Q: What surface does this minibinder cover on its target, a MaoC like domain-containing protein?

Target: MSADNGPAFEGLEVGQVVAERQVVLTRDSLVRYAGASGDFNPIHYNDAFAESVGLPGVIAHGMLTLGIAASVVEEWAGPGNVVDLQTRFARPIPVPAMGEAVVAFTAKVGALDTEARFARIDILVEFDGQKILAKAQAVVACA

Starting binder: MKVRTIIYGPDGKILYEIEEEVEVPISFSSVLALPRFLLPYEDADVHISRNGDEITINIKILEE

Folding the sequences together gives this model.
């Protein structure tokens, strides 16, 4: 599949960083996402409940983090040009009641398919020096 | 555009499936913000794919 409005396939190299973003998450961020998504699991707003199930406190929604990762790639690739995205949720992001959780996103070319003109984009999502998403990978249709 | 969401339990059985028709072209980031009030699966494999005007979101709950 060729994407006329996608990133140029020629010139891409394995290892190339195509996008980076730092995102600040707060309890307000999680309240807004819960309202938008309908995900009202108390682990995202109630510290006592989160602790009762073995978490260090309130954590960010995994789907919020994945959505941000998708948007990082889409800003570079164009929204219709990401054709595949996969990950395993690996680690929670604790979000303090008073303060911020700063999450870093890096999108890097992991593989190139010359025949299909697809780029596999490996997405590194880090918080507090640790990976949050395991094997987070997108496939982008290039021009 | 059609968006299909399928959530699988650890045994591979479907726990939840919904299909939505949306009229505006949407990105993966916007699809992940659509209302799915049954979703707080924080130990999961997630796979999203696009085929033409159809987006499929597969969520496999790993265990717990």
């Amino acid at each position: 599949m060729s994407a006329d409005n996608g990133p140029a396939f020629e010139g891409l190299e394995v290892g190339q960083v195509v996008a980076e973003r730092q995102v600040v998450l707060t309890r307000d961020s999680l309240v807004r996402y819960a309202g938008a998504s309908g995900d009202f699991n108390p682990i995202h707003y109630n510290d006592a409940f989160a602790e009762s199930v073995g978490l260090p406190g309130v954590i960010a929604h995994g789907m919020l983090t994945l959505g941000i990762a998708a948007s990082v790639v889409e800003e570079w690739a164009g929204p219709g040009n990401v054709v595949d995205l996969q990950t395993r949720f690996a680690r929670p992001i604790p979000v303090p009641a008073m303060g911020e959780a700063v999450v870093a996103f890096t999108a890097k070319v992991g593989a190139l398919d010359t025949e299909a003109r697809f780029a596999r984009i490996d997405i590194l999502v880090e918080f507090d020096g640790q990976k949050i998403l395991a094997k987070a990978q997108a496939v982008v249709a290039c021009a | 555009m059609k968006v299909r969401t399928i959530i699988y339990g650890p045994d591979g059985k479907i726990l939840y499936e919904i299909e939505e028709e949306v009229e505006v072209p949407i990105s993966f980031s916007s699809v992940l913000a659509l209302p799915r009030f049954l979703l707080p699966y924080e130990d999961a494999d997630v796979h999203i794919s696009r085929n033409g005007d159809e987006i499929t979101i597969n969520i496999k709950i790993l265990e717990e």

A: It lies along an exposed target strand, pairing backbone to backbone, and spreads over the neighbouring helices and loops. All structures and outcomes here are computed predictions, with no experiment to confirm them.

Q: In the first round, does changing binder Ile26 to Leu and Ala44 to Met raise, lower or preserve binding?

A: It raises predicted binding, and both mutations enter the working design. Met44 keeps alanine's backbone hydrogen bond with target Phe89 and adds packing against it, while position 26 makes no lasting contact either way. Binder Leu38 and Leu39 also gain contacts around target Asn41, though binder Glu42 leaves target His61. The longer nonpolar side chain plausibly helps, but neither mutation is tested alone.

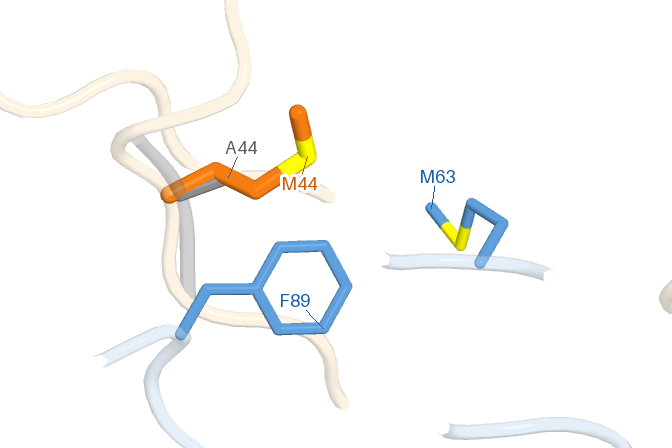
Ala44 to Met near target Met63 and Phe89, with the old side chain gray, the new one orange and target residues blue. Dashes in these pictures mark polar contacts in a single prediction; the text follows the consensus of the predictions, so the two can differ.

Q: What do Leu34 to Met and Leu38 to Gln do to affinity?

A: They raise predicted affinity, and both are kept. Position 34 only grazes target Ala36 and Ser37, before and after. Gln38 gives up leucine's contact with target Asp39, stays against Phe40 and Asn41, and hydrogen bonds to the Asn41 backbone. An amide may suit this loop's exposed backbone.

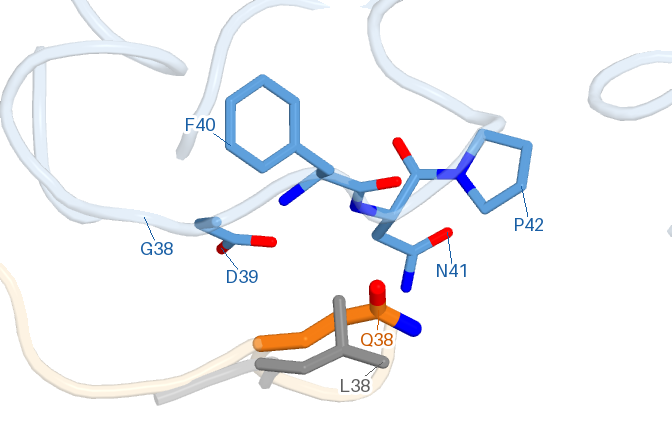
Leu38 to Gln beside target Asp39, Phe40 and Asn41.

Q: How do Ser27 to Tyr and Tyr41 to Ile affect the bound state?

A: The modelled bound state is destabilised, so both are dropped. Tyr27 adds target Glu74 to serine's contact with Pro79, but Ile41 loses tyrosine's packing against target Ile43 and merely brushes Asn41. Either mutation could be responsible.

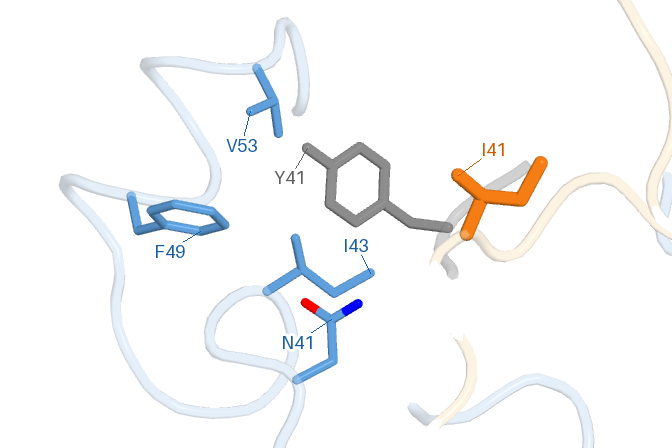
Tyr41 to Ile near target Asn41 and Ile43.

Q: What is the expected effect of Phe37 to Asn, Ser49 to Ile and Arg50 to Trp?

A: They are expected to diminish binding, and none is kept. Positions 37 and 49 remain marginal contacts. Trp50 still pairs with target Val83 but loses arginine's hydrogen bonds to the backbone of target Pro79 and Val82. That site may prefer a flexible, positive side chain that can reach backbone carbonyls.

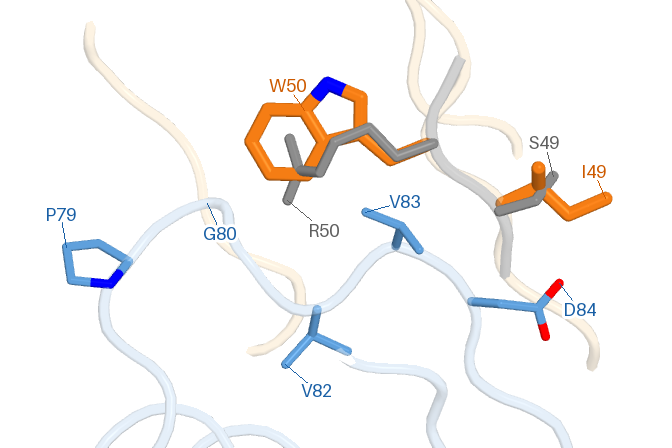
Arg50 to Trp and Ser49 to Ile near target Pro79, Val82 and Val83.

Q: What is the likely outcome of Asp45 to Glu, Val46 to Ala and Arg50 to Lys?

A: Predicted binding is about unchanged, and the working design stands. Glu45 loses the salt bridge to target Arg88, but binder Asp43 forms one instead. Ala46 retains target Phe89 while losing Met63 and Leu66, and the Lys50 side chain bonds to the backbone of target Gly80 in place of Pro79 and Val82. The new contacts may offset the losses.

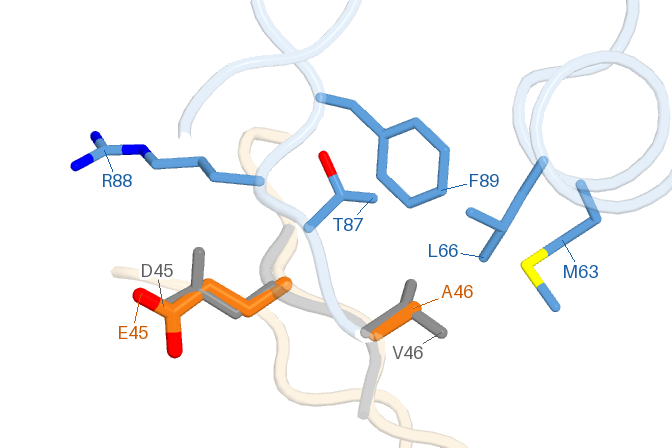
Val46 to Ala and Asp45 to Glu near target Met63, Leu66, Arg88 and Phe89.

Q: Is the variant with Phe28 to Val, Asp45 to Asn and Leu62 to Phe affinity-enhancing, affinity-reducing or neutral?

A: Affinity-reducing in the prediction, so it is set aside. Binder Phe28 lies across target Val82 through Leu85, whereas valine misses Val83 and Asp84. Positions 45 and 62 still touch target Arg88, whose salt bridge again passes to binder Asp43, and binder Arg50 loses its side-chain hydrogen bonds. The missing ring is one plausible cause.

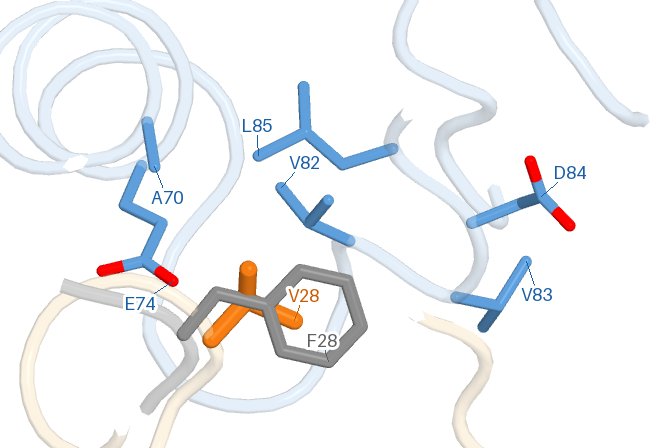
Phe28 to Val beside target Glu74 and Val82 through Leu85.

Q: Do Phe28 to His and Pro35 to Thr raise, lower or preserve binding?

A: They lower predicted binding sharply and are discarded. His28 loses the packing along the target strand and only skims Glu74, while binder Ser29 slips off target Ala70 and Ser71. Thr35 loses proline's faint contact around target Ser37. Histidine may be too polar for this patch, though removing proline could also loosen the binder loop.

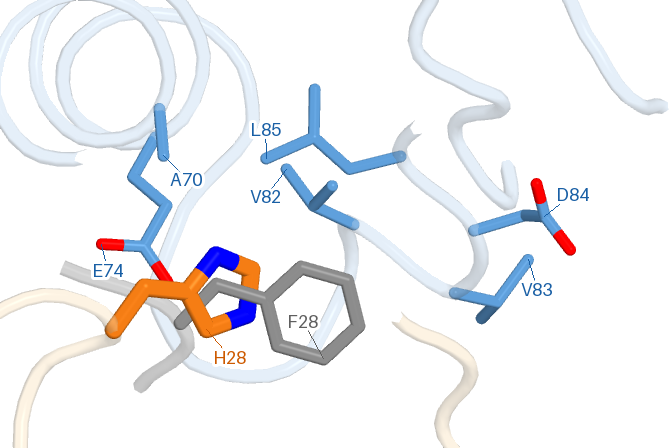
Phe28 to His near target Ala70, Glu74, Val82 and Leu85.

Q: What happens to affinity with Phe37 to Trp and Val46 to Ser?

A: Predicted affinity falls, so neither stays. Position 37 remains peripheral. Ser46 keeps the backbone bond with target Thr87 but loses valine's packing against Met63, Leu66 and Phe89. Since alanine holds onto Phe89 in a tolerated variant, a hydroxyl seems a poorer match for this greasy pocket.

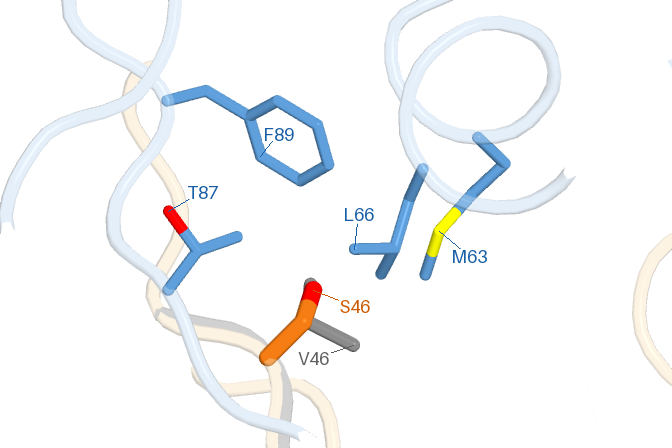
Val46 to Ser among target Met63, Leu66, Thr87 and Phe89.

Q: How would you characterise the impact of Ser27 to Gly and Phe37 to Ile?

A: The modelled bound state is essentially unaltered, and the working design stays. Gly27 reduces serine's packing against target Pro79 to a light touch, and Ile37, like phenylalanine, hardly reaches target Gly38 and Asp39. Neither original side chain appears essential.

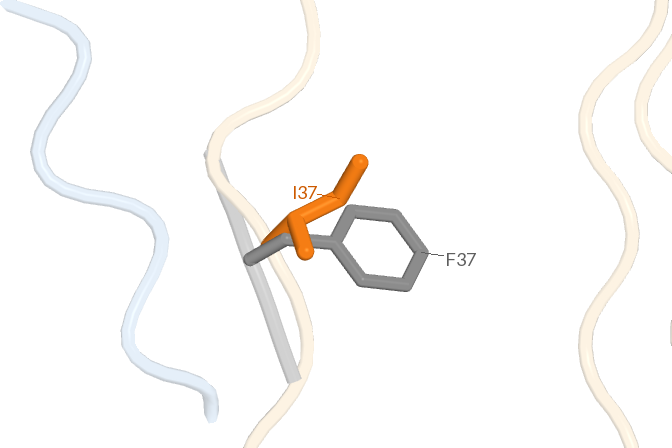
Phe37 to Ile, with no target residue near enough to draw.

Q: What effect should I expect from Phe28 to Leu, Tyr41 to Phe and Arg50 to Lys?

A: Binding is expected to diminish, so none carries forward. Leu28, like valine, loses target Val83 and Asp84, and Phe41 loses target Ile43. Lys50 again bonds to the target Gly80 backbone. Its earlier tolerance points toward positions 28 and 41, without separating them.

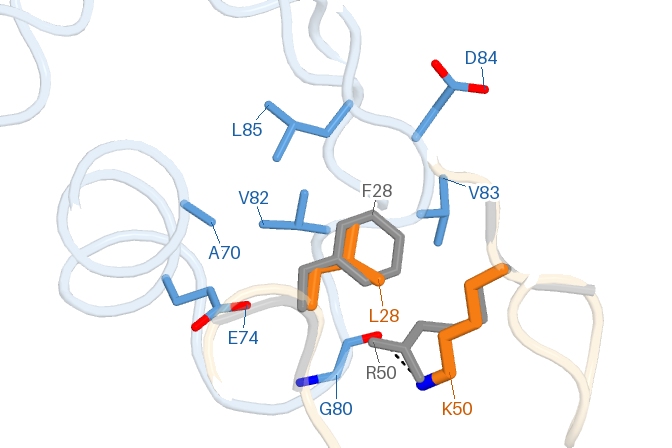
Phe28 to Leu and Arg50 to Lys near target Gly80 and Val82 through Leu85.

Q: What outcome is likely for Ser27 to Ile and Phe37 to Tyr?

A: Diminished binding is predicted, and both are dropped. Ile27 adds contact with target Glu74, while Tyr37 has no stable partner. Binder Arg50 loses its hold on target Pro79, Gly80 and Val82. As with tyrosine, bulk at position 27 may disturb this corner.

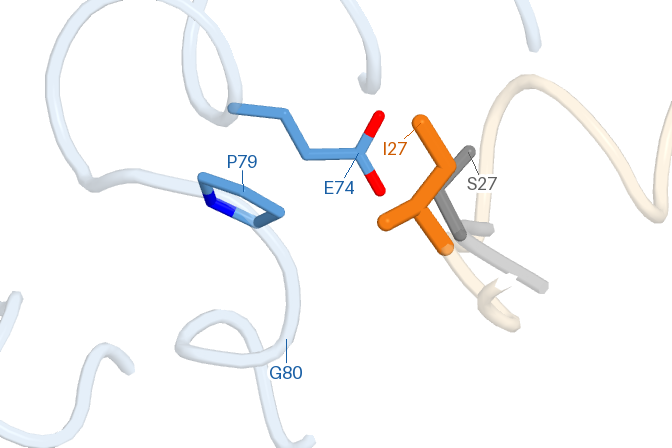
Ser27 to Ile beside target Glu74, Pro79 and Gly80.

Q: How would you classify Ser29 to Asn with Ile48 to Trp?

A: Strongly affinity-reducing, as modelled, and not kept. Asn29 loses serine's snug fit against target Ala70 and Ser71 and its hydrogen bonding to Glu74. Trp48 keeps target Leu85 and spreads onto Val83 and Asp84, while binder Ser27 and Phe28 lose contacts. Either larger side chain might push the binder helix away.

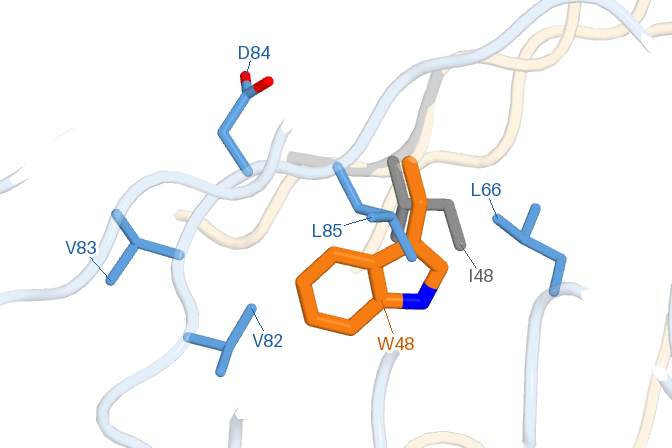
Ile48 to Trp near target Leu66 and Val82 through Leu85.

Q: Is binding raised, lowered or preserved by Arg36 to His, Asp43 to Val and Val46 to His?

A: Predicted binding is greatly lowered, and the working design stands. Beforehand, binder Arg36 pairs with the target Ser37 backbone, Asp43 grazes target Phe89, and Val46 fills the nonpolar pocket. The variant cannot be placed reliably, so its contacts are unknown. A poor fit of histidine in that pocket is only a guess.

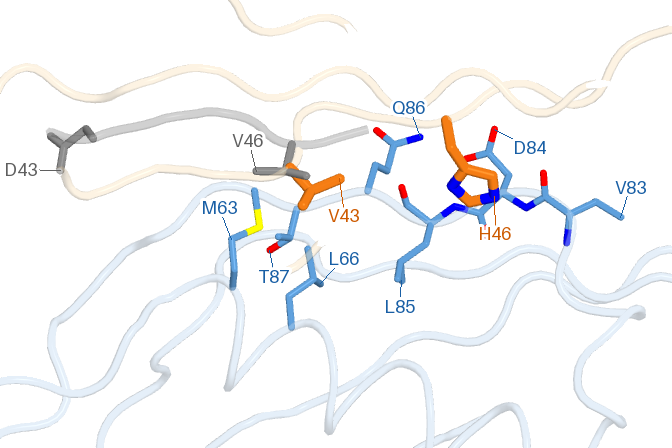
Val46 to His and Asp43 to Val, overlaid on the earlier design's pose, near target Met63, Leu66 and Thr87.

Q: What do Gln38 to Phe, Leu39 to Met and Ile59 to Lys do to affinity?

A: They cut predicted affinity steeply and are discarded. Phe38 loses glutamine's packing and its hydrogen bond to target Asn41. Met39 loses target Asp39 and Met63, and Lys59 puts a charged residue against Met63 where isoleucine offers a nonpolar one. Each could contribute.

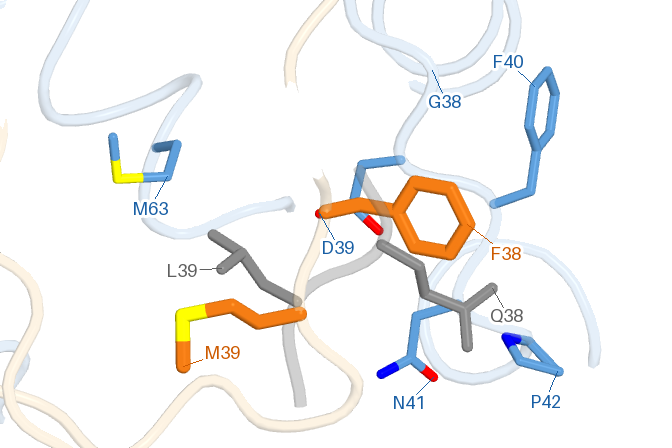
Gln38 to Phe and Leu39 to Met near target Phe40, Asn41 and Met63.

Q: How does the bound state respond to Tyr41 to Trp and Arg50 to Glu?

A: It is severely destabilised in the prediction, so neither is kept. No trustworthy arrangement emerges to show the new contacts. Glutamate cannot donate arginine's hydrogen bonds to target Pro79 and Val82, and tryptophan may not fit where tyrosine meets target Ile43.

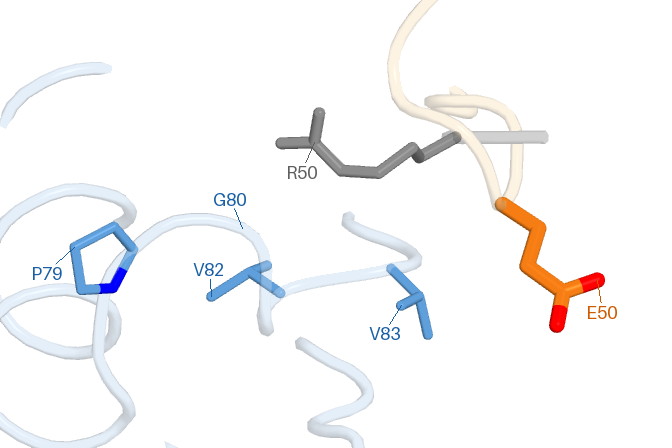
Arg50 to Glu near target Pro79, Gly80, Val82 and Val83.

Q: What is the expected effect of Phe37 to Pro, Ile48 to Leu and Glu64 to Gln?

A: They are expected to enhance binding, and all join the working design. Their own contacts do not explain it: Leu48 meets target Leu85 as isoleucine does, and Pro37 and Gln64 have no lasting partner. Elsewhere, binder Arg36 and Glu42 gain hydrogen bonds to target Tyr33 and His44 respectively, although Glu42 nears the like-charged target Asp39 and binder Leu39 and Tyr41 lose packing. Proline may reshape the loop.

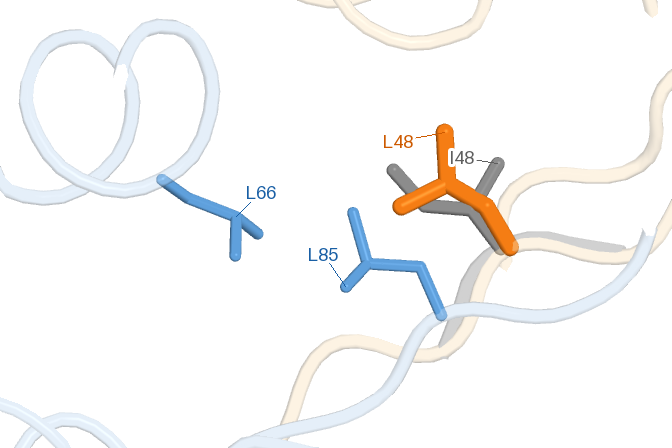
Ile48 to Leu beside target Leu66 and Leu85.

Q: What is the likely outcome of a round with Ser49 to Lys and Arg50 to Lys?

A: Predicted binding is about the same, so neither is adopted. Position 49 still only brushes target Val83 and Asp84. Lys50 again trades arginine's side-chain bonds for one to the target Gly80 backbone, suggesting either positive residue serves.

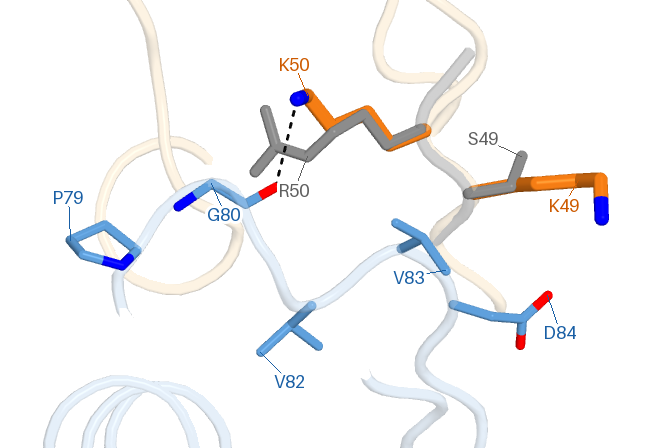
Arg50 to Lys and Ser49 to Lys near target Gly80, Val83 and Asp84.

Q: Which design is best overall?

A: The one carrying Ile26 to Leu, Leu34 to Met, Phe37 to Pro, Leu38 to Gln, Ala44 to Met, Ile48 to Leu and Glu64 to Gln. It is predicted to bind far better than the start, with a confidently modelled interface.

Its sequence: MKVRTIIYGPDGKILYEIEEEVEVPLSFSSVLAMPRPQLPYEDMDVHLSRNGDEITINIKILEQ

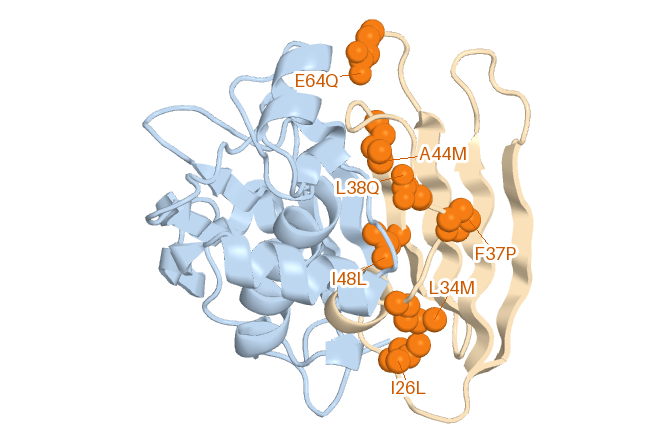
The whole final complex, with the target pale blue, the binder pale orange and side chains that differ from the start as orange spheres.

Q: What does this target want from a binder?

A: The predictions favor a binder strand whose positions 44, 46, 48 and 50 pair with target Phe89, Thr87, Leu85 and Val83. They favor methionine at 44, a small nonpolar residue at 46, leucine or isoleucine at 48, and arginine or lysine at 50, with an acidic residue near target Arg88. Around that strand, they favor binder Phe28 against the target strand, a small Ser29 against the target helix, Gln38 bonding to the target loop, and a nonpolar residue at 59.

Because the mutations come in groups, the warnings are inferences. The predictions lean against bulk at binder positions 27, 29 and 48, replacing Phe28 or Tyr41, polar side chains facing target Met63, and tryptophan or a negative charge at binder position 50.